# Designing a minibinder against a WH1 domain-containing protein

The target is a WH1 domain-containing protein from Bilateria.

Target sequence: MCPLQKVQFQSCIATVKSDEQSICQARAAVMVYDDANKKWVPAGGSTGFSRVHIYHHTGNNAFRVVGRKIQDHQVVINCAIPKGLKYNQATQTFHQWRDARQVYGLNFGSKEDANVFATCMLSSSTT

Starting binder sequence: MKKFTEEEIKEKERYLKYLSKKLQKILENGFSGMTKEEFEEFRKLATQIMKLFDAIIESKEAQ

Computed backbone of the complex, before any changes:
Amino acid sequence: MCPLQKVQFQSCIATVKSDEQSICQARAAVMVYDDANKKWVPAGGSTGFSRVHIYHHTGNNAFRVVGRKIQDHQVVINCAIPKGLKYNQATQTFHQWRDARQVYGLNFGSKEDANVFATCMLSSSTT
Amino acid sequence: MKKFTEEEIKEKERYLKYLSKKLQKILENGFSGMTKEEFEEFRKLATQIMKLFDAIIESKEAQ
Repeated sequence: MCPLQKVQFQSCIATVKSDEQSICQARAAVMVYDDANKKWVPAGGSTGFSRVHIYHHTGNNAFRVVGRKIQDHQVVINCAIPKGLKYNQATQTFHQWRDARQVYGLNFGSKEDANVFATCMLSSSTT
Repeated sequence: MKKFTEEEIKEKERYLKYLSKKLQKILENGFSGMTKEEFEEFRKLATQIMKLFDAIIESKEAQ
């Protein structure tokens, strides 16, 4: 267990917690589905690339996606990866999934980044 | 809600592949290379693919 002060510090300036480890990263433009307007929009207001990680919380074996815009470091995605997630590799470079709140889309900078991330995502959502 | 027959699921999966190929073509130059018209087509295709994928998965799980 990390100290409470350490966890609070992570919560104040970063989304990554001290008991989490990045198990992969990829570069992608992050999109979310705006259900009110029935259209995909850029997370954080622009289609710029983000560095997107899957973090593993070793204590409770939980996984989440966290991404920050490369230009300004804004967190544009922070969502849990539950077991049994239905991950759609819609194209070789655009993948999408949903949770209770939103539908997410990643437009990867390369097929290689897309493949690495998809492998990690599928591994994180099984077992 | 809807439970599709095996034949209907196969037809939907074929249509899903068709939509995916169209979307992949638009995505070849990334978002920075898209015209406004191409970006709107991306939005339409991504929405269609999402809804069709969900319908197929829900039908398979309803079983």

Nothing here is measured in the laboratory: all structures and effects on binding are computed predictions.

## Helix 2 and the loop before it

Trial 1. Does Arg43Tyr, in helix 2, leave the binder holding the target better or worse than the starting design?

Prediction: Far worse. The binder's Arg43 lies against target Lys39, despite their like charges, and hydrogen bonds to the backbone of target Trp40. With tyrosine, no reliable bound arrangement emerges. A rigid ring may be unable to reach that backbone as flexible arginine does.

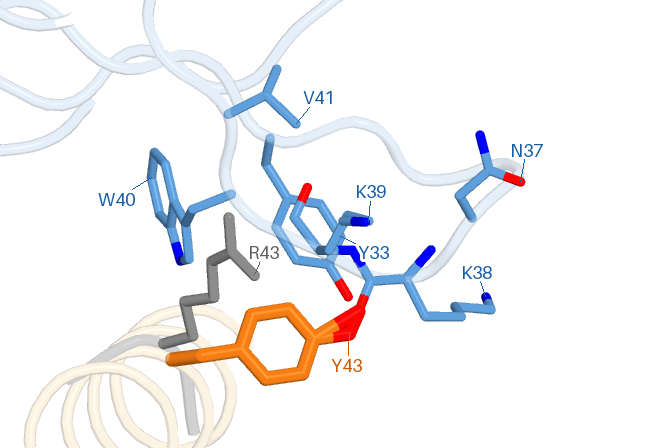
Arg43Tyr, with the old side chain in gray, the new one in orange, and target residues including Lys39 and Trp40 in blue. Here and below, any dashes link polar atoms that lie close in one sampled model; only those that persist from model to model count as bonds in the text.

Trial 2. Is Ser32Glu, in the binder's loop, harmful or helpful to the complex?

Prediction: Very helpful. Ser32 has no steady partner, whereas the longer glutamate rests against target Phe49. The binder's Phe42 also gains contact with target Asn107. No salt bridge appears, so the benefit may come from reach and packing. This variant becomes the parent sequence, on which further substitutions are made unless one improves on it.

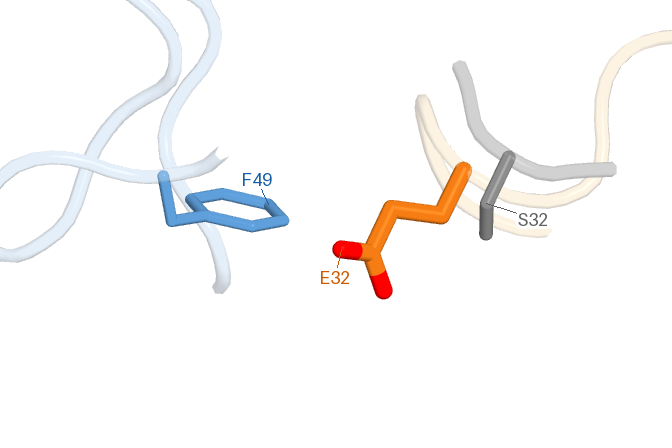
Ser32Glu beside target Phe49.

Trial 3. Could you check whether Met50Val, in helix 2, gives the target a stronger partner than the parent sequence?

Prediction: No, a much weaker one. The binder's Met50 touches target Tyr33 and Val103, and its backbone hydrogen bonds to target Gln96. The valine variant cannot be placed on the target with confidence. Valine is shorter and less comfortable in a helix, so it probably covers this hydrophobic patch poorly.

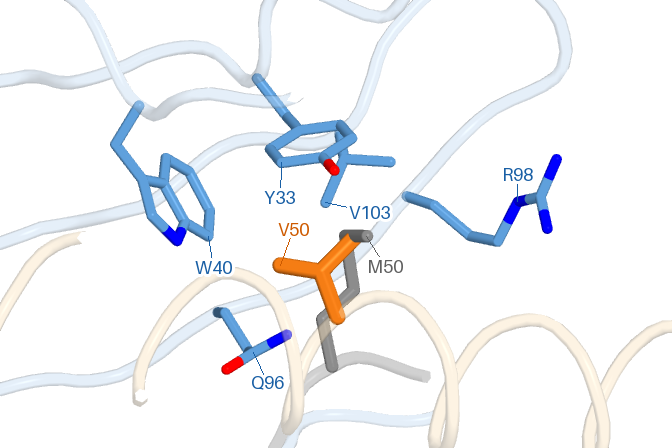
Met50Val among target Tyr33, Trp40, Gln96, Arg98 and Val103.

Trial 4. Suppose helix 2 carries Phe53Tyr. Does the design become a poorer binder?

Prediction: Yes, a poorer one. Both rings sit against target Lys86 and Asn88. Elsewhere, the binder's Gln24 gains hydrogen bonds to target Thr91 and Thr93, while its Arg43 loses packing against target Lys39. These contacts do not clearly explain why the added hydroxyl is unfavorable.

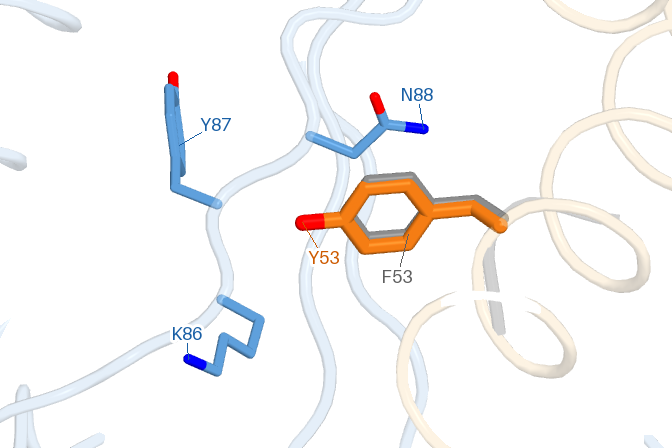
Phe53Tyr with target Lys86, Tyr87 and Asn88.

Trial 5. Does Arg43Ile leave the design binding the target better or worse than the parent sequence?

Prediction: Much worse. Isoleucine keeps the packing against target Lys39 and Trp40 and removes the like charge, but it cannot hydrogen bond to the Trp40 backbone. The binder's Phe42 also loses target Asn107. A new backbone hydrogen bond from binder Ala46 to target Gln96 and a contact between binder Phe53 and target Tyr87 do not compensate. The hydrogen bond at position 43 seems to matter more than relief from repulsion.

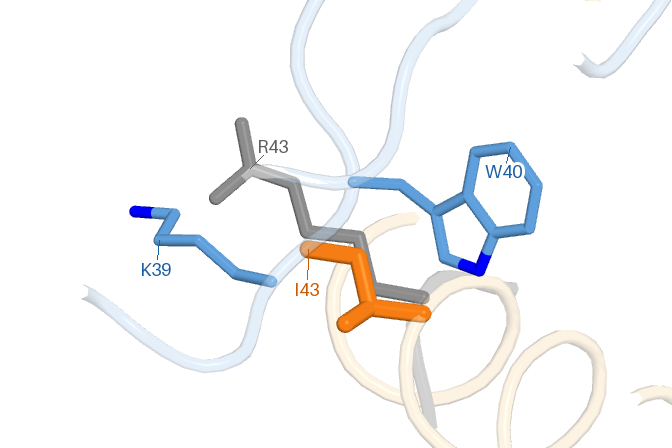
Arg43Ile beside target Lys39 and Trp40.

Trial 6. Does Ile57Lys, further along helix 2, harm or help the complex?

Prediction: It harms it greatly. The binder's Ile57 leans on target Lys86, and with lysine in its place the binder finds no convincing position. The substitution would put two positive charges close together, so repulsion is a plausible cause.

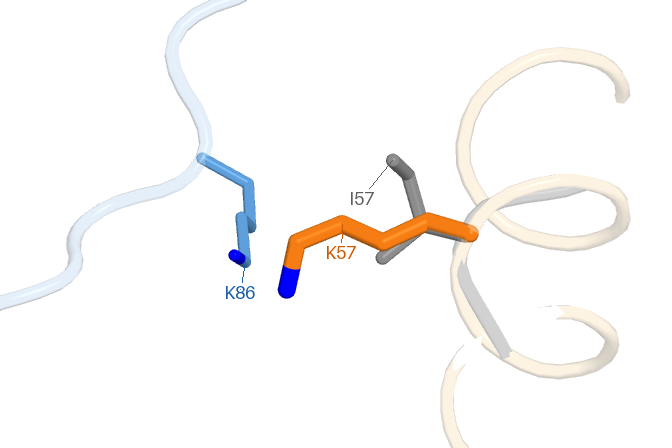
Ile57Lys, overlaid on the parent's pose, near target Lys86.

## Hydrophobic positions on both helices

Trial 7. Does Leu27Lys, in helix 1, offer the target a stronger partner than the parent sequence?

Prediction: No, a far weaker one. The binder's Leu27 only grazes target Thr91, Thr93, Phe94 and Asn107, yet lysine here leaves the complex poorly defined. Even a lightly touching position may be too sheltered for a charge, or leucine may support the binder's own fold.

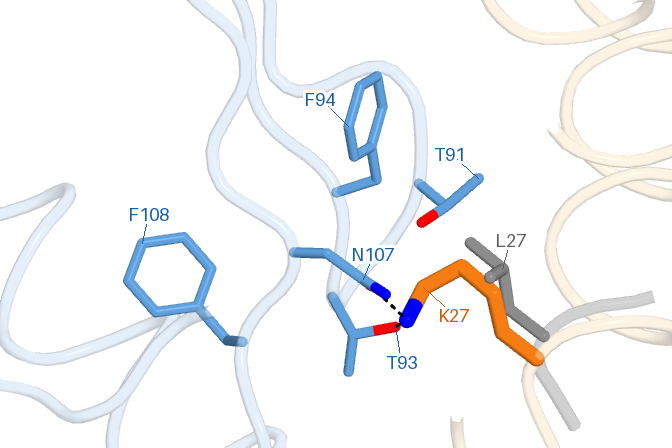
Leu27Lys with target Thr91, Thr93, Phe94, Asn107 and Phe108.

Trial 8. With Phe53Arg present, is this a poorer binder?

Prediction: Yes, a much poorer one. The ring that lies against target Lys86 and Asn88 is gone, and no dependable binding mode remains. Arginine probably both sacrifices aromatic packing and brings an unwelcome positive charge toward that lysine.

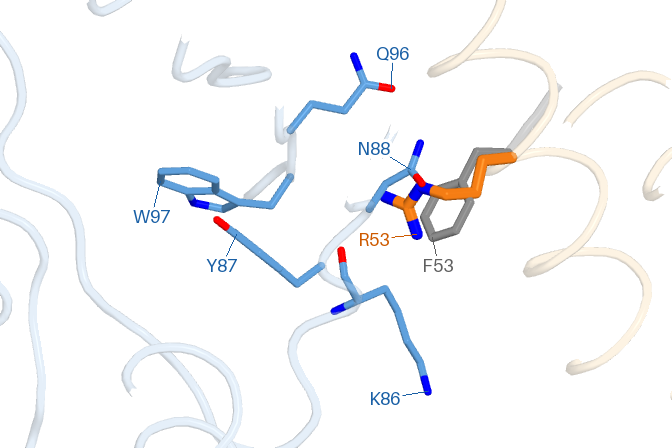
Phe53Arg, overlaid on the parent's pose, with target Lys86, Tyr87, Asn88, Gln96 and Trp97.

Trial 9. Do Ala46Tyr and Glu61Trp together, both in helix 2, leave the binder holding the target better or worse than the parent sequence does?

Prediction: Far worse. In the parent, binder Ala46 nestles against target Trp40 and Phe94, and binder Glu61 forms a salt bridge with target Lys86. The double variant has no trustworthy placement. Crowding at 46, loss of the salt bridge, or both could be responsible.

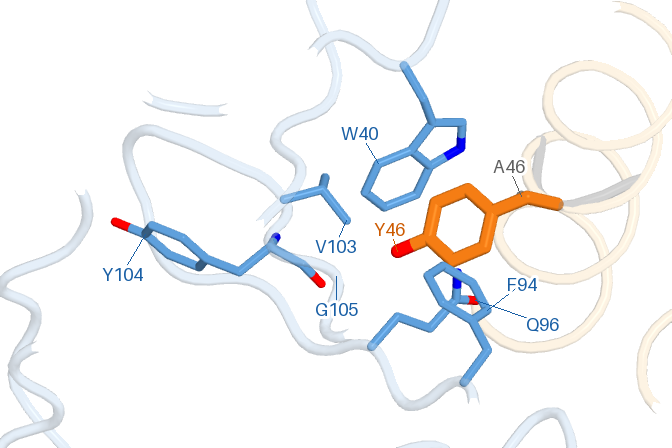
Ala46Tyr, overlaid on the parent's pose, among target residues including Trp40, Phe94 and Gln96.

Trial 10. Is Phe42Trp, in helix 2, harmful or helpful to the complex?

Prediction: Helpful. The binder's Phe42 touches target Phe94 and Asn107. Tryptophan keeps both and extends to target Met31 and Trp40, suggesting that its larger ring covers hydrophobic surface that phenylalanine leaves unused. Phe42Trp joins Ser32Glu in the parent sequence.

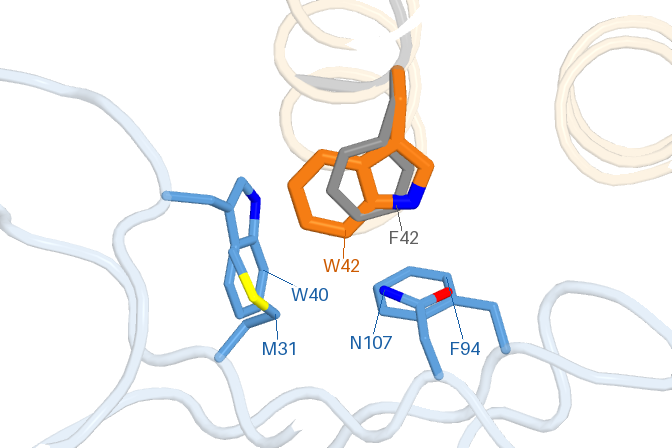
Phe42Trp among target Met31, Trp40, Phe94 and Asn107.

## Helix 1 and contacts with the target's backbone

Trial 11. Could you check whether Ser20Asn in helix 1, combined with Arg43Gln in helix 2, gives the target a stronger partner than the parent sequence?

Prediction: Yes, a stronger partner. The binder's Asn20 keeps serine's hydrogen bond to the backbone of target Ala90 and adds packing there. Its Gln43 preserves arginine's contacts with target Lys39 and Trp40, including the backbone hydrogen bond that isoleucine lacks, without the like charge.

Elsewhere, binder Gln24 and Asp54 gain packing against target Gln92 and Arg98, respectively, while binder Phe39 loses target Met31. Neither substitution is tested alone, so the credit cannot be divided. Both enter the parent sequence.

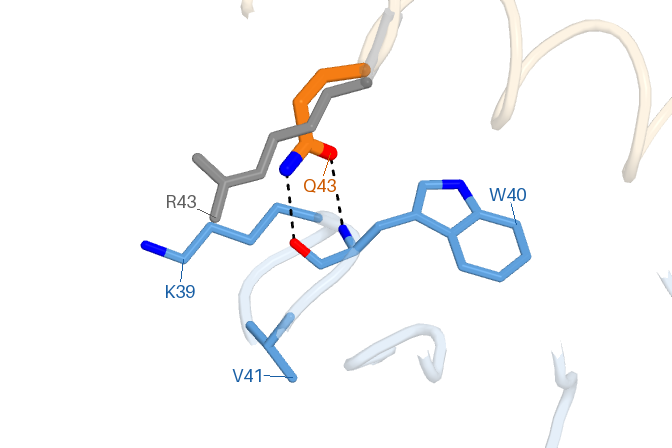
Arg43Gln beside target Lys39, Trp40 and Val41.

Trial 12. Suppose the binder now carries Asn20Leu. Does it bind more poorly?

Prediction: Yes, far more poorly. Leucine is close to asparagine in size, but its side chain cannot hydrogen bond to the backbone of target Ala90, and the variant's position becomes uncertain. Serine and asparagine both make that bond, which suggests it helps anchor helix 1.

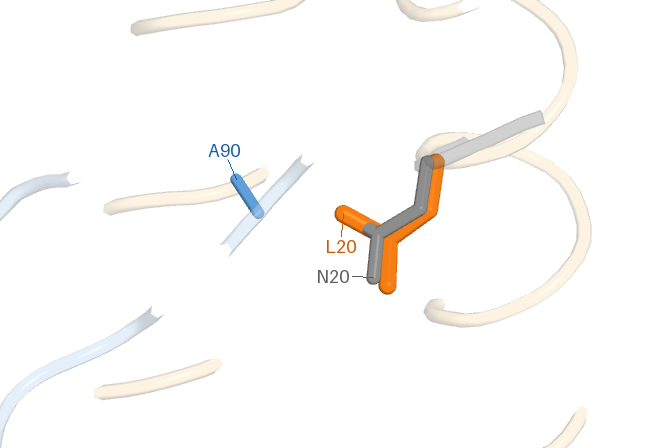
Asn20Leu next to target Ala90.

Trial 13. With Leu23His, in helix 1, does the design bind the target better or worse than the parent sequence does?

Prediction: Much worse. Histidine touches target Thr91 and Phe94, as leucine does. The losses lie elsewhere: binder Gln24 gives up a hydrogen bond to target Gln92, and binder Glu32 and Trp42 lose target Phe49 and Asn107, respectively. A polar ring in leucine's place may shift how the whole binder sits.

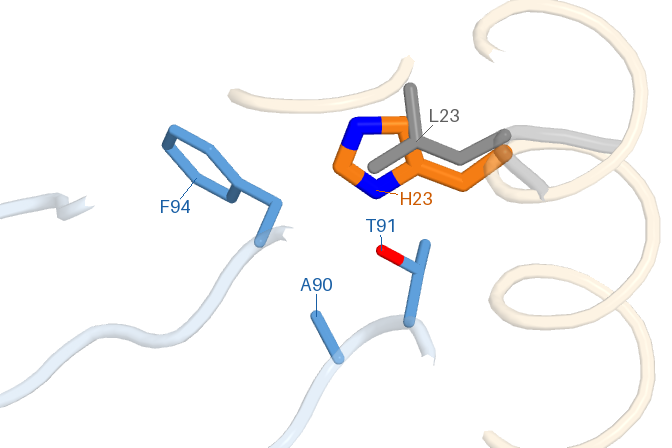
Leu23His with target Ala90, Thr91 and Phe94.

## The middle and C-terminal part of helix 2

Trial 14. Does Phe53Trp harm or help the complex?

Prediction: Neither; it is roughly neutral. Tryptophan retains target Lys86 and Asn88 and also reaches target Tyr87, while binder Met50 loses its backbone hydrogen bond to target Gln96. The gain and loss may offset each other. The parent sequence keeps Phe53.

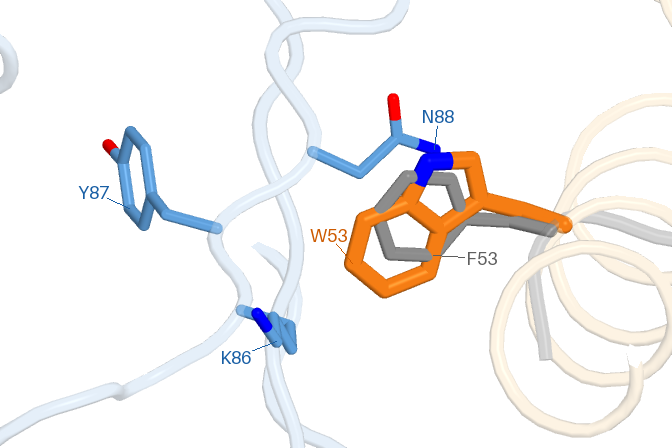
Phe53Trp with target Lys86, Tyr87 and Asn88.

Trial 15. Do Tyr15Arg, in helix 1, and Met50Val together give the target a stronger partner than the parent sequence?

Prediction: No, a weaker one. Binder position 15 makes no lasting target contact with either side chain. At position 50, valine touches target Trp40, Gln96 and Val103, but loses target Tyr33 and the backbone hydrogen bond to Gln96. The contacts point to Met50Val, though this pair alone cannot establish that.

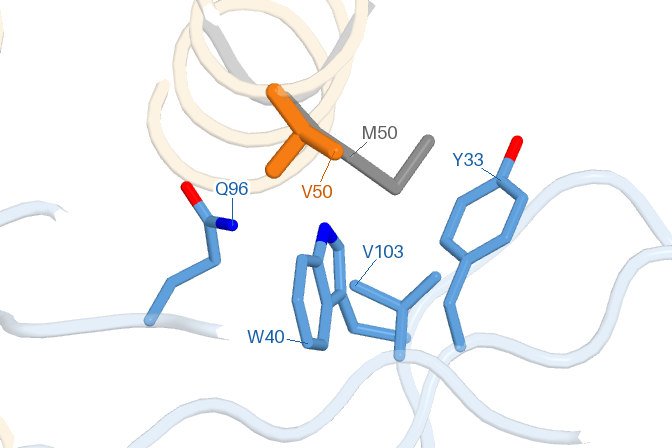
Met50Val among target Tyr33, Trp40, Gln96 and Val103.

Trial 16. Suppose Met50Val is the only substitution in the current parent sequence. Is the result a poorer binder?

Prediction: Yes, a poorer one. Valine meets target Trp40 and Gln96 but loses target Tyr33 and Val103, along with the backbone hydrogen bond. Met50Val is therefore costly without Tyr15Arg, probably for lack of reach. The penalty is milder than in trial 3, perhaps because the substitutions adopted since then help hold the binder in place.

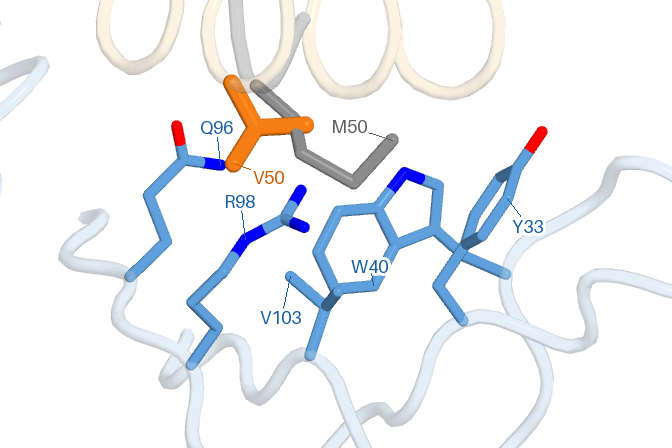
Met50Val with target Tyr33, Trp40, Gln96, Arg98 and Val103.

Trial 17. Does Glu61Ala leave the design binding the target better or worse than the parent sequence?

Prediction: Neither; binding looks about equal. Alanine gives up the salt bridge to target Lys86 and makes no steady contact in its place. A charge pair near the binder's end may be exposed to water and contribute little. Glu61 stays in the parent sequence.

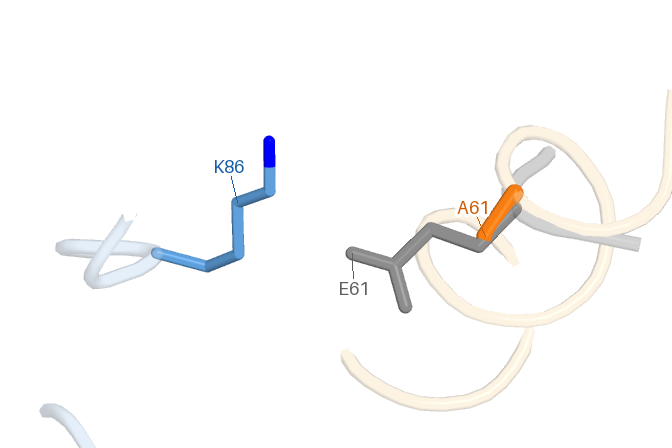
Glu61Ala near target Lys86.

Trial 18. Is Ile57Val harmful or helpful to the complex?

Prediction: Neither; it makes little difference. Valine is one carbon smaller but still rests against target Lys86. Set beside the lysine result, this suggests that nonpolar character matters more here than exact size. The parent sequence retains Ile57.

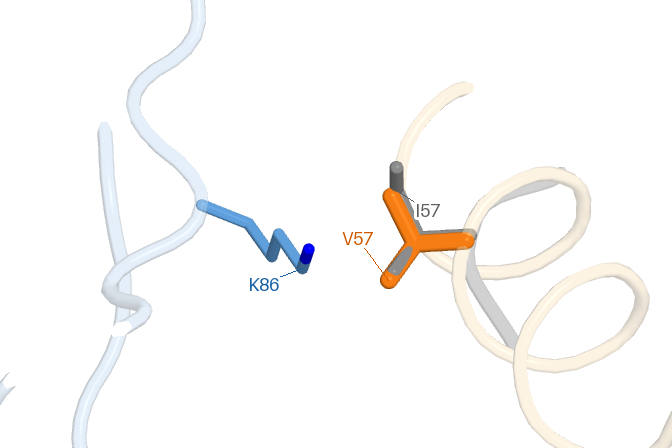
Ile57Val beside target Lys86.

Trial 19. Could you check whether Ala46Phe gives the target a stronger partner than the parent sequence?

Prediction: No, a far weaker one. Alanine's methyl group fits against target Trp40 and Phe94, whereas phenylalanine yields no well-defined complex. There is probably no room for another ring, which would also fit the result with Ala46Tyr in trial 9.

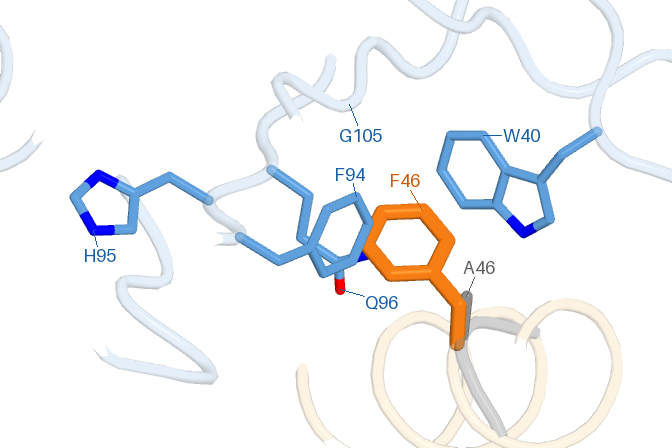
Ala46Phe, overlaid on the parent's pose, among target residues including Trp40, Phe94 and Gln96.

## The whole interface

The best design comes from trial 11. It carries Ser20Asn, Ser32Glu, Phe42Trp and Arg43Gln, and is predicted to bind far better than the starting design, with a confidently modelled interface.

Final binder sequence: MKKFTEEEIKEKERYLKYLNKKLQKILENGFEGMTKEEFEEWQKLATQIMKLFDAIIESKEAQ

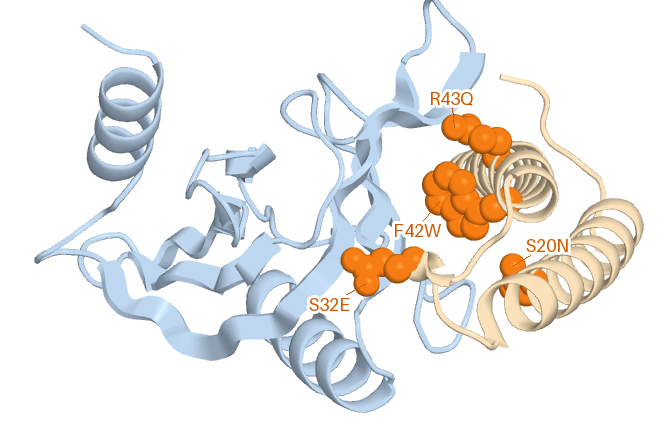
The final complex, with the target in pale blue, the binder in pale orange, and side chains that differ from the start as orange spheres.

The predictions favor a hydrophobic center fitted around target Tyr33, Trp40 and Phe94. On the binder, that means a large aromatic at 42, a small alanine at 46 and a long, flexible methionine at 50, supported by leucines at 23 and 27. Near target Lys86, they favor phenylalanine or tryptophan at binder position 53 and isoleucine or valine at 57, while the salt bridge from 61 appears dispensable.

Around this center, they favor polar side chains that bond to the target's backbone, with binder Asn20 and Gln43 the best pair tried, and a Glu32 that reaches target Phe49. The binder's Gln24, Phe31, Thr47 and Asp54 also make contacts, but their preferences are untested.

The predictions argue against bulky rings at binder position 46, valine at 50, histidine at 23, tyrosine at 53, positive charges at 27, 53 or 57, and substitutions at 20 or 43 that give up the hydrogen bonds to the target's backbone.